# Antibody variants against a carrier domain-containing protein

Target, a carrier domain-containing protein: MTTALAGTAEFRTLLEEELGLYLEEEDLDRPLDDFPDWDSVLLLRLVTVVERVVGRRIPVADLLEVRTFRQMHQVVTEP

Starting antibody Fv: VH: QVQLVQSGAEVKKPGSSVKVSCKASGGTLDIHVDSWVRQAPGQGLEYLGYIFSSVDFTNYNEKFKGRVTITADKSTSTAYMELSSLRSEDTAVYYCARLIVSEDKDIPEKEVWGQGTMVTVSS VL: DVVMTQSPLSLPVTLGQPASISCRSSQSRLYSQASKGLNWFQQRPGQSPRRLIYKVSNRASGVPDRFSGSGSGTDFTLKISRVEAEDVGVYYCMQLVPGTYTFGQGTKLEIK

Predicted starting complex, target first:
Amino acid sequence: MTTALAGTAEFRTLLEEELGLYLEEEDLDRPLDDFPDWDSVLLLRLVTVVERVVGRRIPVADLLEVRTFRQMHQVVTEP
Amino acid sequence: QVQLVQSGAEVKKPGSSVKVSCKASGGTLDIHVDSWVRQAPGQGLEYLGYIFSSVDFTNYNEKFKGRVTITADKSTSTAYMELSSLRSEDTAVYYCARLIVSEDKDIPEKEVWGQGTMVTVSS
Amino acid sequence: DVVMTQSPLSLPVTLGQPASISCRSSQSRLYSQASKGLNWFQQRPGQSPRRLIYKVSNRASGVPDRFSGSGSGTDFTLKISRVEAEDVGVYYCMQLVPGTYTFGQGTKLEIK
């Protein structure tokens, strides 16, 4: 079984292409509040795209609790 | 430096399909997005779709409604674009390109375009 | 459905004079600086396109400083401070709207 999106570089590339969010590696640790474009519309789009990539349902409730994109990456890559 | 080399020109009949290849050579980027853009004679640029092969994800311009299929063969570093049910208005130069924008100050992102593949659809 | 509208579509310019090309996005929602996917491409006669400007105002590598980009919201501008013979070609704006790329119609720049 492949671990799709295991790397943060793959995650950042997907955010750029599918959400229009241009994040450097250091940005992954910034508070989500620093990104005013990040909202529930982009969250739903992220979930849709990631579920297609990883082939499983993503726990949206856990995503609502994250405070950074790095935490978000951890949620989407955990089984 | 990465170079993208595309397959040669094709002449097709309406209703058939075409598959254009795009082979990458040089460079060491493990992560890339291969995008496809076409240009009808005397016209502007039109986006078709992309493949992000390391995660096996594709996205397509809705205008092409299931006529376009983009694939990649990682072992040969080659992406493919197939357009089916060809019409005369599909006559165009088809480009592959890597259009990633990087904010890495130490490794500036460099776009690259293939040379283009002329596809002519005529009866 | 996002449409990118360029103006003018034909731009004859005297050598050495400035040129300005406008691009308007039909997308009304504003994004932060990190989500601005506004690019400018140049296509010289007989060549593949190349990026001139990314993220509204950043020059791509190797692009002369006579090219500059500006804009915000839905209105963007490419400027050439002094047109040279090598600038002949077609200029396209392009916006990455999540999941897709949308190009303007193109502006043909010619020396008159």
């Amino acid at each position: 079984m492949t671990t799709a999106l295991a790397g943060t570089a793959e995650f950042r590339t997907l955010l750029e292409e599918e959400l229009g969010l241009y994040l450097e590696e250091e940005d992954l640790d910034r508070p989500l509040d620093d990104f005013p474009d990040w909202d529930s519309v982009l969250l739903l789009r992220l979930v849709t795209v990631v579920e297609r990539v990883v082939g499983r349902r993503i726990p949206v409730a856990d995503l609502l609790e994250v405070r950074t994109f790095r935490q978000m990456h951890q949620v989407v890559t955990e089984p | 430096q990465v170079q993208l080399v595309q397959s040669g020109a094709e002449v097709k009949k309406p209703g058939s399909s075409v598959k254009v290849s795009c082979k990458a050579s040089g460079g060491t980027l493990d992560i890339h997005v291969d995008s496809w853009v076409r240009q009808a004679p005397g016209q502007g640029l039109e986006y078709l779709g992309y493949i992000f092969s390391s995660v096996d994800f594709t996205n397509y311009n809705e205008k092409f409604k299931g006529r376009v299929t983009i694939t990649a063969d990682k072992s040969t570093s080659t992406a493919y674009m197939e357009l089916s049910s060809l019409r005369s208005e599909d006559t165009a130069v088809y480009y592959c390109a890597r259009l990633i924008v990087s904010e890495d100050k130490d490794i500036p992102e460099k776009e690259v375009w293939g040379q283009g593949t002329m596809v002519t659809v005529s009866s | 459905d996002v449409v990118m509208t360029q103006s003018p579509l034909s731009l004859p310019v005297t050598l050495g004079q400035p040129a300005s090309i406008s691009c308007r996005s039909s997308q009304s929602r504003l994004y932060s600086q990190a989500s601005k996917g506004l690019n400018w491409f140049q296509q010289r006669p007989g060549q593949s396109p190349r990026r001139l400007i990314y993220k509204v105002s950043n020059r791509a590598s190797g692009v002369p400083d006579r090219f500059s980009g500006s804009g915000s919201g839905t209105d963007f501008t490419l400027k050439i401070s002094r047109v040279e013979a090598e600038d002949v070609g077609v200029y396209y704006c392009m916006q990455l709207v999540p999941g897709t790329y949308t190009f303007g119609q193109g502006t043909k720049l010619e020396i008159k």

All structures and outcomes below came from computed predictions of the interface, and no affinity was measured.

## Trial 1: L:Pro98→Gln

L:Pro98→Gln, in CDR-L3, was expected to reduce affinity relative to the starting design, which served as the first reference. (H: and L: mark the heavy and light chains, target residues have no prefix, and each chain is numbered sequentially.) The proline had rested against Leu19 and Arg45. With glutamine, this antibody could not be placed reliably on the target, so the cause was unclear, and the change was dropped.

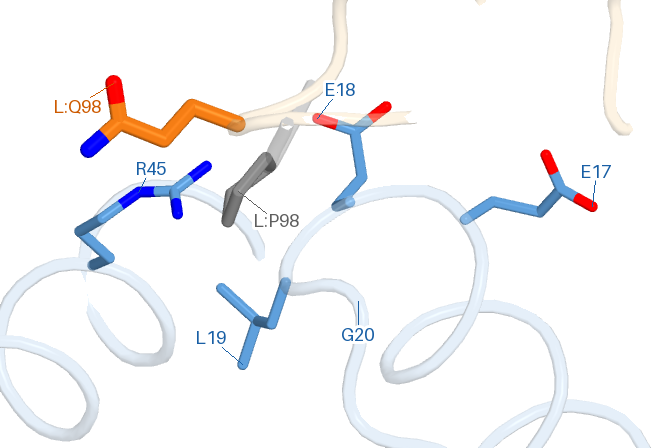
L:Pro98→Gln, with the old side chain in gray, the new one in orange, and target residues including Leu19 and Arg45 in blue. Dashes in these pictures mark polar contacts in a single prediction; a bond that most other predictions lack is treated as absent in the text.

## Trial 2: L:Arg29→Ala

Reduced affinity was also predicted for L:Arg29→Ala. This CDR-L1 arginine had made no consistent contact with the target, and the variant gave no dependable binding geometry. The contacts offered no explanation, and arginine stayed.

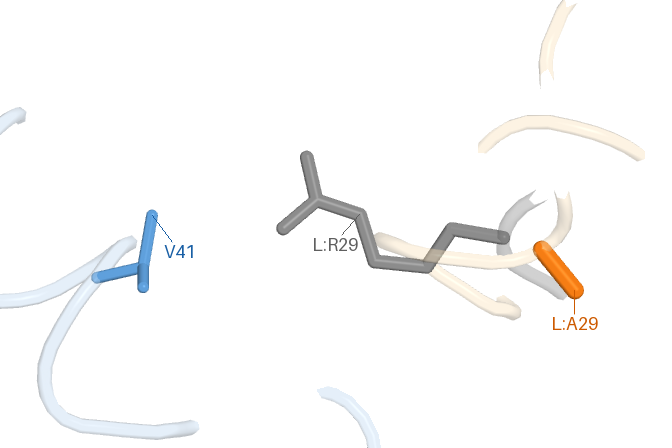
L:Arg29→Ala overlaid on the reference pose, with target Val41.

## Trial 3: L:Leu96→Ile

L:Leu96→Ile was expected to reduce affinity sharply. The CDR-L3 leucine had lain against Glu17, whereas the variant's placement was uncertain. Isoleucine is the same size but branches closer to the backbone, which suggested that shape mattered here. Leucine was kept.

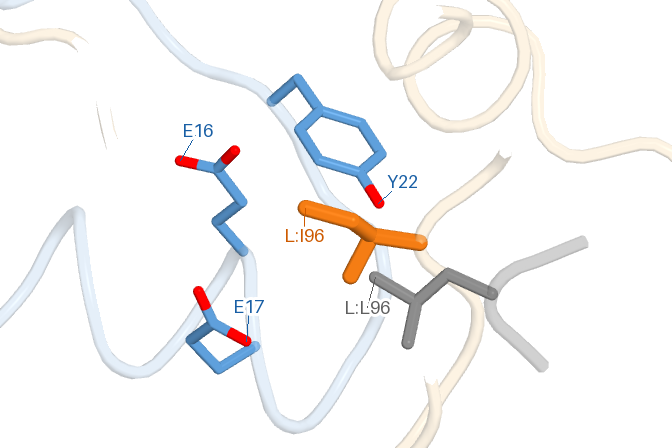
L:Leu96→Ile with target Glu16, Glu17 and Tyr22.

## Trial 4: H:Glu103→Arg

H:Glu103→Arg, in CDR-H3, was expected to enhance affinity, and the variant became the reference. The glutamate had lacked a stable partner, and the arginine only grazed Glu24, so direct contacts explained little. Exchanging a negative charge for a positive one may have suited the acidic target surface.

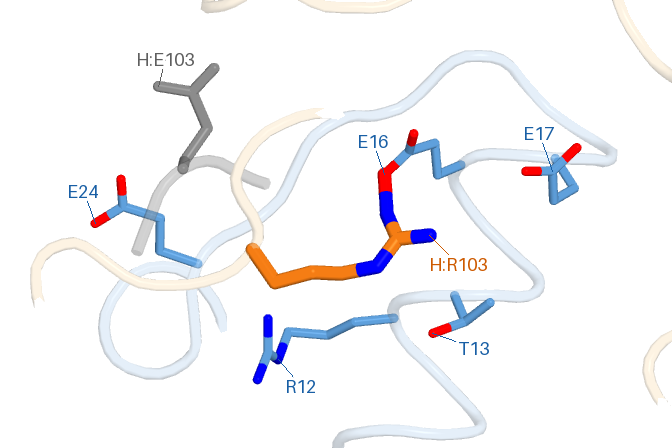
H:Glu103→Arg with target Arg12, Thr13, Glu16, Glu17 and Glu24.

## Trial 5: H:Arg103→Ser

A large reduction in affinity was predicted for H:Arg103→Ser. No trustworthy model of the complex emerged, and the arginine's faint contact with Glu24 hardly accounted for such a drop. Its charge may have helped from a distance in this particular sequence. Arginine remained.

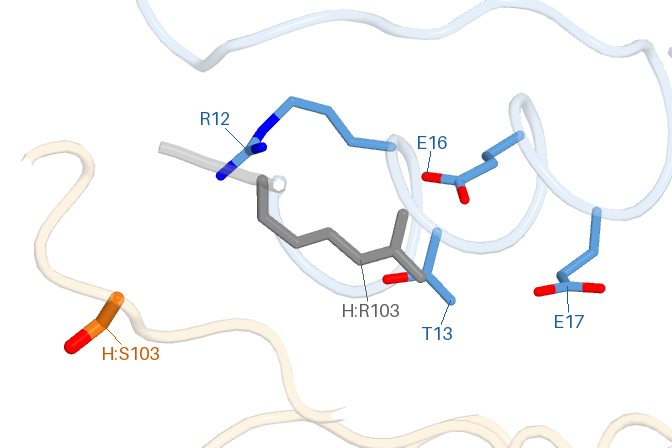
H:Arg103→Ser overlaid on the reference pose, with target Arg12, Thr13, Glu16 and Glu17.

## Trial 6: L:Tyr101→Arg

L:Tyr101→Arg was expected to enhance affinity and was carried forward. The CDR-L3 tyrosine had hydrogen-bonded to Glu17, and arginine formed a salt bridge there instead, plausibly helping through charge attraction. Elsewhere, H:Arg103 gained a salt bridge with Glu10 and H:Lys105 settled against Glu25 and Glu26, while a backbone hydrogen bond between L:Pro98 and Arg45 was lost.

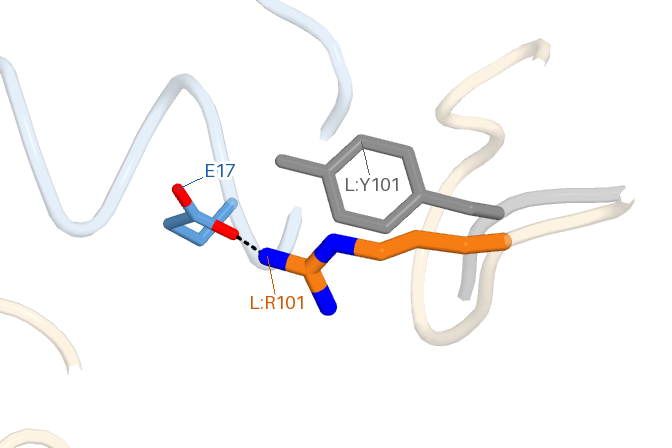
L:Tyr101→Arg with target Glu17.

## Trial 7: H:Phe52→Val

Against the new reference, H:Phe52→Val was expected to reduce affinity. The CDR-H2 phenylalanine had covered Glu10, Thr13 and Leu14 on a target helix, but valine only brushed Leu14. The smaller side chain probably could not span this patch, and phenylalanine was retained.

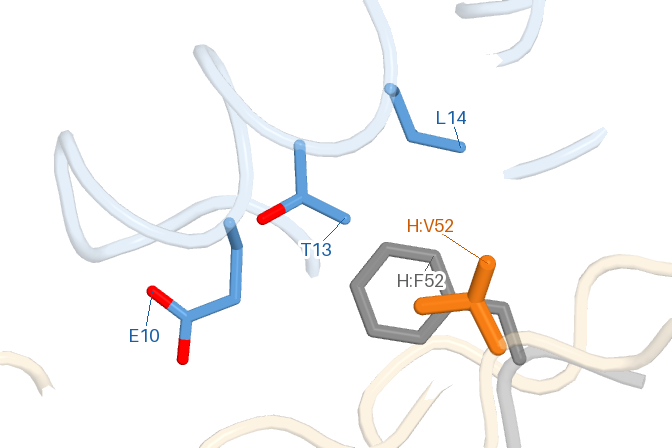
H:Phe52→Val with target Glu10, Thr13 and Leu14.

## Trial 8: H:Phe57→Tyr

H:Phe57→Tyr left predicted affinity essentially unchanged. At this CDR-H2 position, both rings nestled among Glu18, Val49, Arg52 and Val53. Tyrosine added hydrogen bonds to Glu18 and Arg52 but gave up contact with Leu14. These effects may have cancelled, particularly as polar groups must shed water to bond with each other. The reference kept phenylalanine.

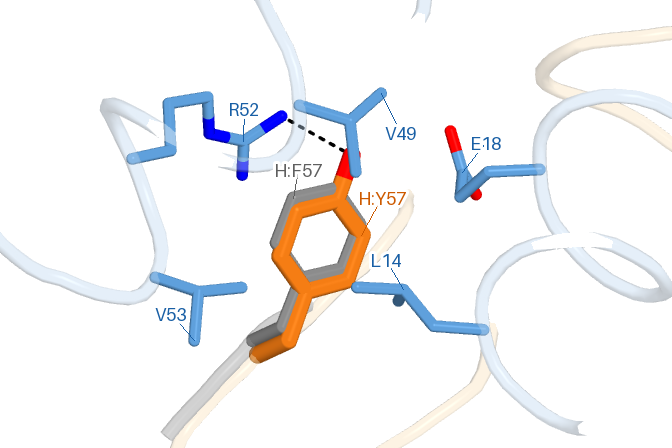
H:Phe57→Tyr with target Leu14, Glu18, Val49, Arg52 and Val53.

## Trial 9: H:Ile31→Tyr

H:Ile31→Tyr, in CDR-H1, was expected to reduce affinity greatly. Isoleucine had touched Ala9 and Glu10, while tyrosine kept only Glu10. H:Val55 also lost contact with Leu5 and Glu10, and H:Lys105 with Glu26. The bulky ring may have nudged the wider interface out of alignment, and it was not adopted.

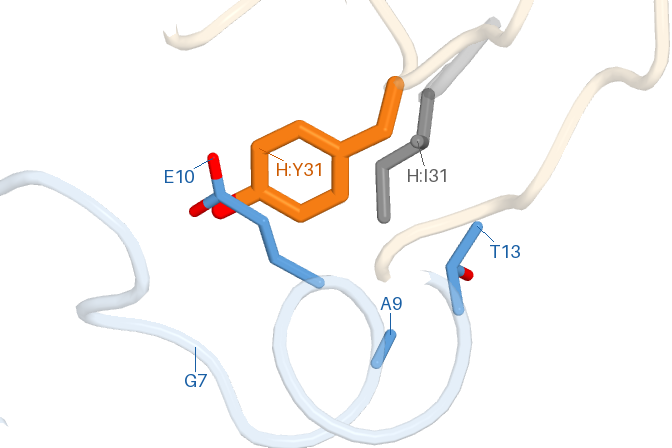
H:Ile31→Tyr with target Gly7, Ala9, Glu10 and Thr13.

## Trial 10: H:Asn59→Tyr

With H:Asn59→Tyr, predicted affinity was much reduced. The CDR-H2 asparagine had sat against Glu18 and hydrogen-bonded to it, whereas tyrosine made only glancing contact. Its hydroxyl lies much farther from the backbone and probably could not stand in for the short amide. Asparagine stayed.

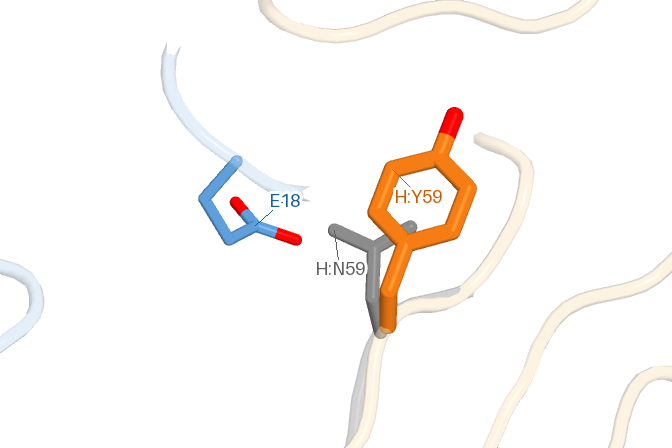
H:Asn59→Tyr with target Glu18.

## Trial 11: H:Arg103→Thr

H:Arg103→Thr was expected to leave affinity about the same. The salt bridge with Glu10 gave way to a light touch on Ala9. H:Ile31 also parted from Ala9, and H:Lys105 from Glu25 and Glu26. The contacts did not reveal why these losses were tolerated when serine had fared so poorly, although L:Arg101, absent from that earlier trial, may have made this position less critical. The reference kept arginine.

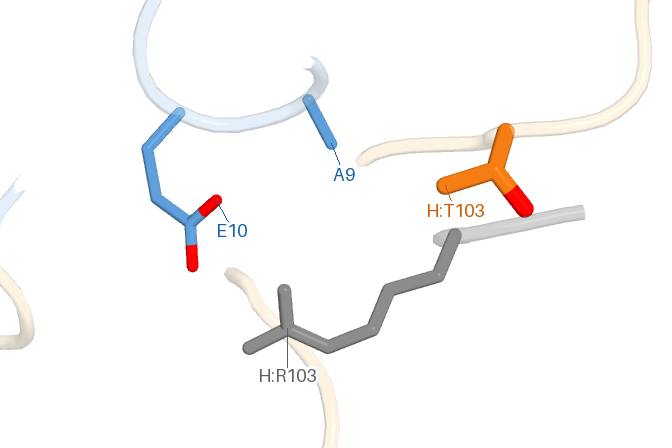
H:Arg103→Thr with target Ala9 and Glu10.

## Trial 12: H:Ile31→Asn

The prediction for H:Ile31→Asn was reduced affinity. Asparagine stayed against Glu10 and added a hydrogen bond to it but lost Ala9, which H:Arg103 now touched. Taken with the tyrosine result, this suggested a preference for a compact, nonpolar side chain. Isoleucine was retained.

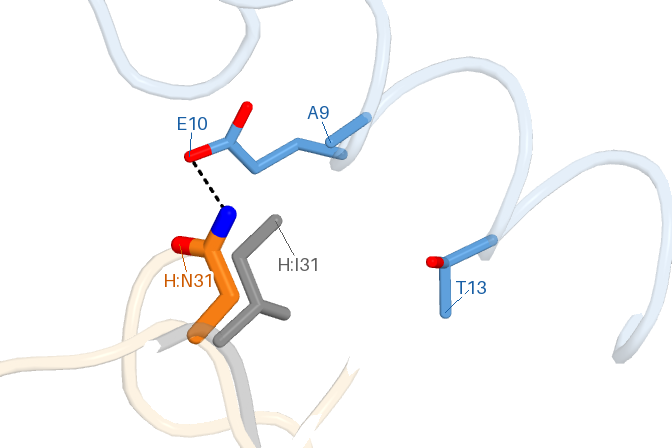
H:Ile31→Asn with target Ala9, Glu10 and Thr13.

## Trial 13: L:Arg101→Glu

L:Arg101→Glu was expected to reduce affinity severely and was discarded. It removed the positive partner of Glu17, and the complex could no longer be modelled with confidence. Repulsion between the two glutamates was a likely cause, consistent with arginine ranking above neutral tyrosine here.

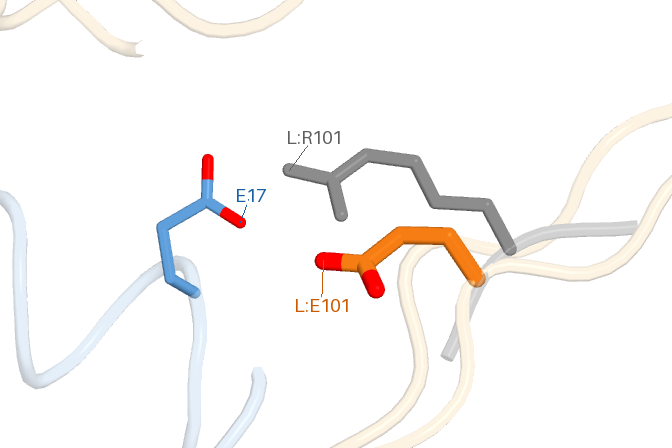
L:Arg101→Glu with target Glu17.

## Trial 14: H:Phe52→Thr

A steep reduction in predicted affinity followed H:Phe52→Thr. Without the ring that had covered Glu10, Thr13 and Leu14, the antibody had no well-defined placement. Threonine resembles valine in shape but is more polar, so its poorer showing suggested that both size and hydrophobicity counted. Phenylalanine remained.

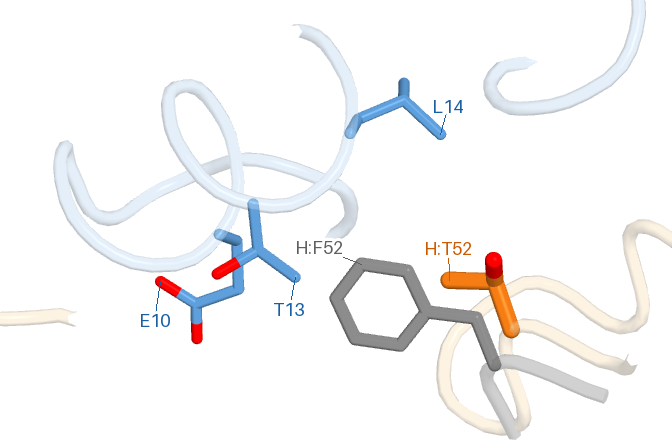
H:Phe52→Thr overlaid on the reference pose, with target Glu10, Thr13 and Leu14.

## Trial 15: L:Pro98→Gln

Made on the current reference, L:Pro98→Gln was expected to enhance affinity and was kept. Here proline had touched only Leu19. Glutamine instead lay against Arg45 and formed a backbone hydrogen bond with it, which perhaps outweighed the packing lost between H:Tyr50 and Glu17 and between H:Val55 and Leu5. The same change had been unfavorable in the first trial, before H:Arg103 and L:Arg101 were present, so its effect depended on the surrounding sequence.

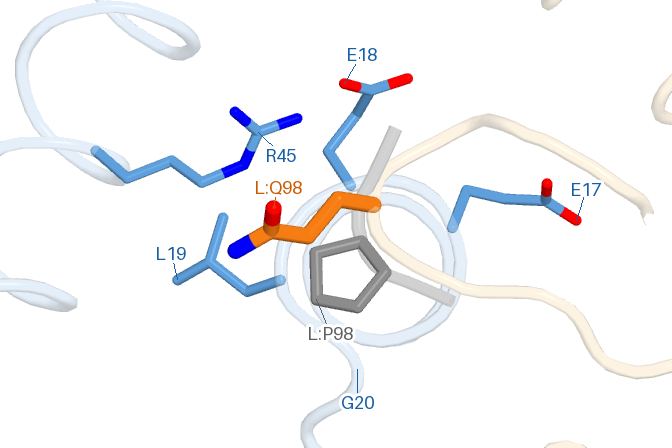
L:Pro98→Gln with target Glu17, Glu18, Leu19, Gly20 and Arg45.

## The final design: H:Glu103→Arg/L:Pro98→Gln/L:Tyr101→Arg

The best design combined these three changes, which together were expected to enhance affinity greatly over the starting antibody.

Final sequence: VH: QVQLVQSGAEVKKPGSSVKVSCKASGGTLDIHVDSWVRQAPGQGLEYLGYIFSSVDFTNYNEKFKGRVTITADKSTSTAYMELSSLRSEDTAVYYCARLIVSRDKDIPEKEVWGQGTMVTVSS VL: DVVMTQSPLSLPVTLGQPASISCRSSQSRLYSQASKGLNWFQQRPGQSPRRLIYKVSNRASGVPDRFSGSGSGTDFTLKISRVEAEDVGVYYCMQLVQGTRTFGQGTKLEIK

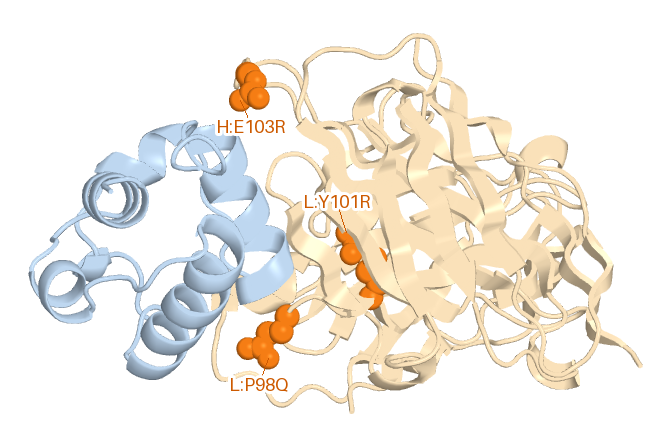
The whole final complex, with the target in pale blue, the antibody in pale orange, and side chains that differ from the start as orange spheres.

## What this target wanted from a binder

In the confidently modelled final complex, the heavy chain gripped the helical surfaces from Ala9 to Glu18 and from Val49 to Val53. The predictions favored a compact hydrophobic residue at H:31, a large nonpolar ring at H:52, and either phenylalanine or tyrosine at H:57. They also favored a short hydrogen-bonding side chain at H:59, where asparagine joined H:Tyr50 in engaging Glu18.

In the light chain, CDR-L3 centred on Glu17, with leucine preferred at L:96, a positive arginine at L:101, and L:Gly99 supplying a backbone hydrogen bond. Further contacts ran from CDR-L1 to the loop around Asp37 and from L:Lys55 to Glu16, though no trial tested them.

Two preferences depended on context. Arginine was favored at H:103, but threonine did about as well once L:Arg101 was present. Glutamine at L:98, facing Arg45, was favored with both new arginines in place and disfavored with neither.

The predictions argued against glutamate at H:103 or L:101, small residues at H:52, tyrosine at H:31 or H:59, asparagine at H:31, isoleucine at L:96 and alanine at L:29. Overall, they favored positive charge near the target's glutamates and closely fitting side chains along its helices, while an extra hydrogen bond alone did not ensure a gain.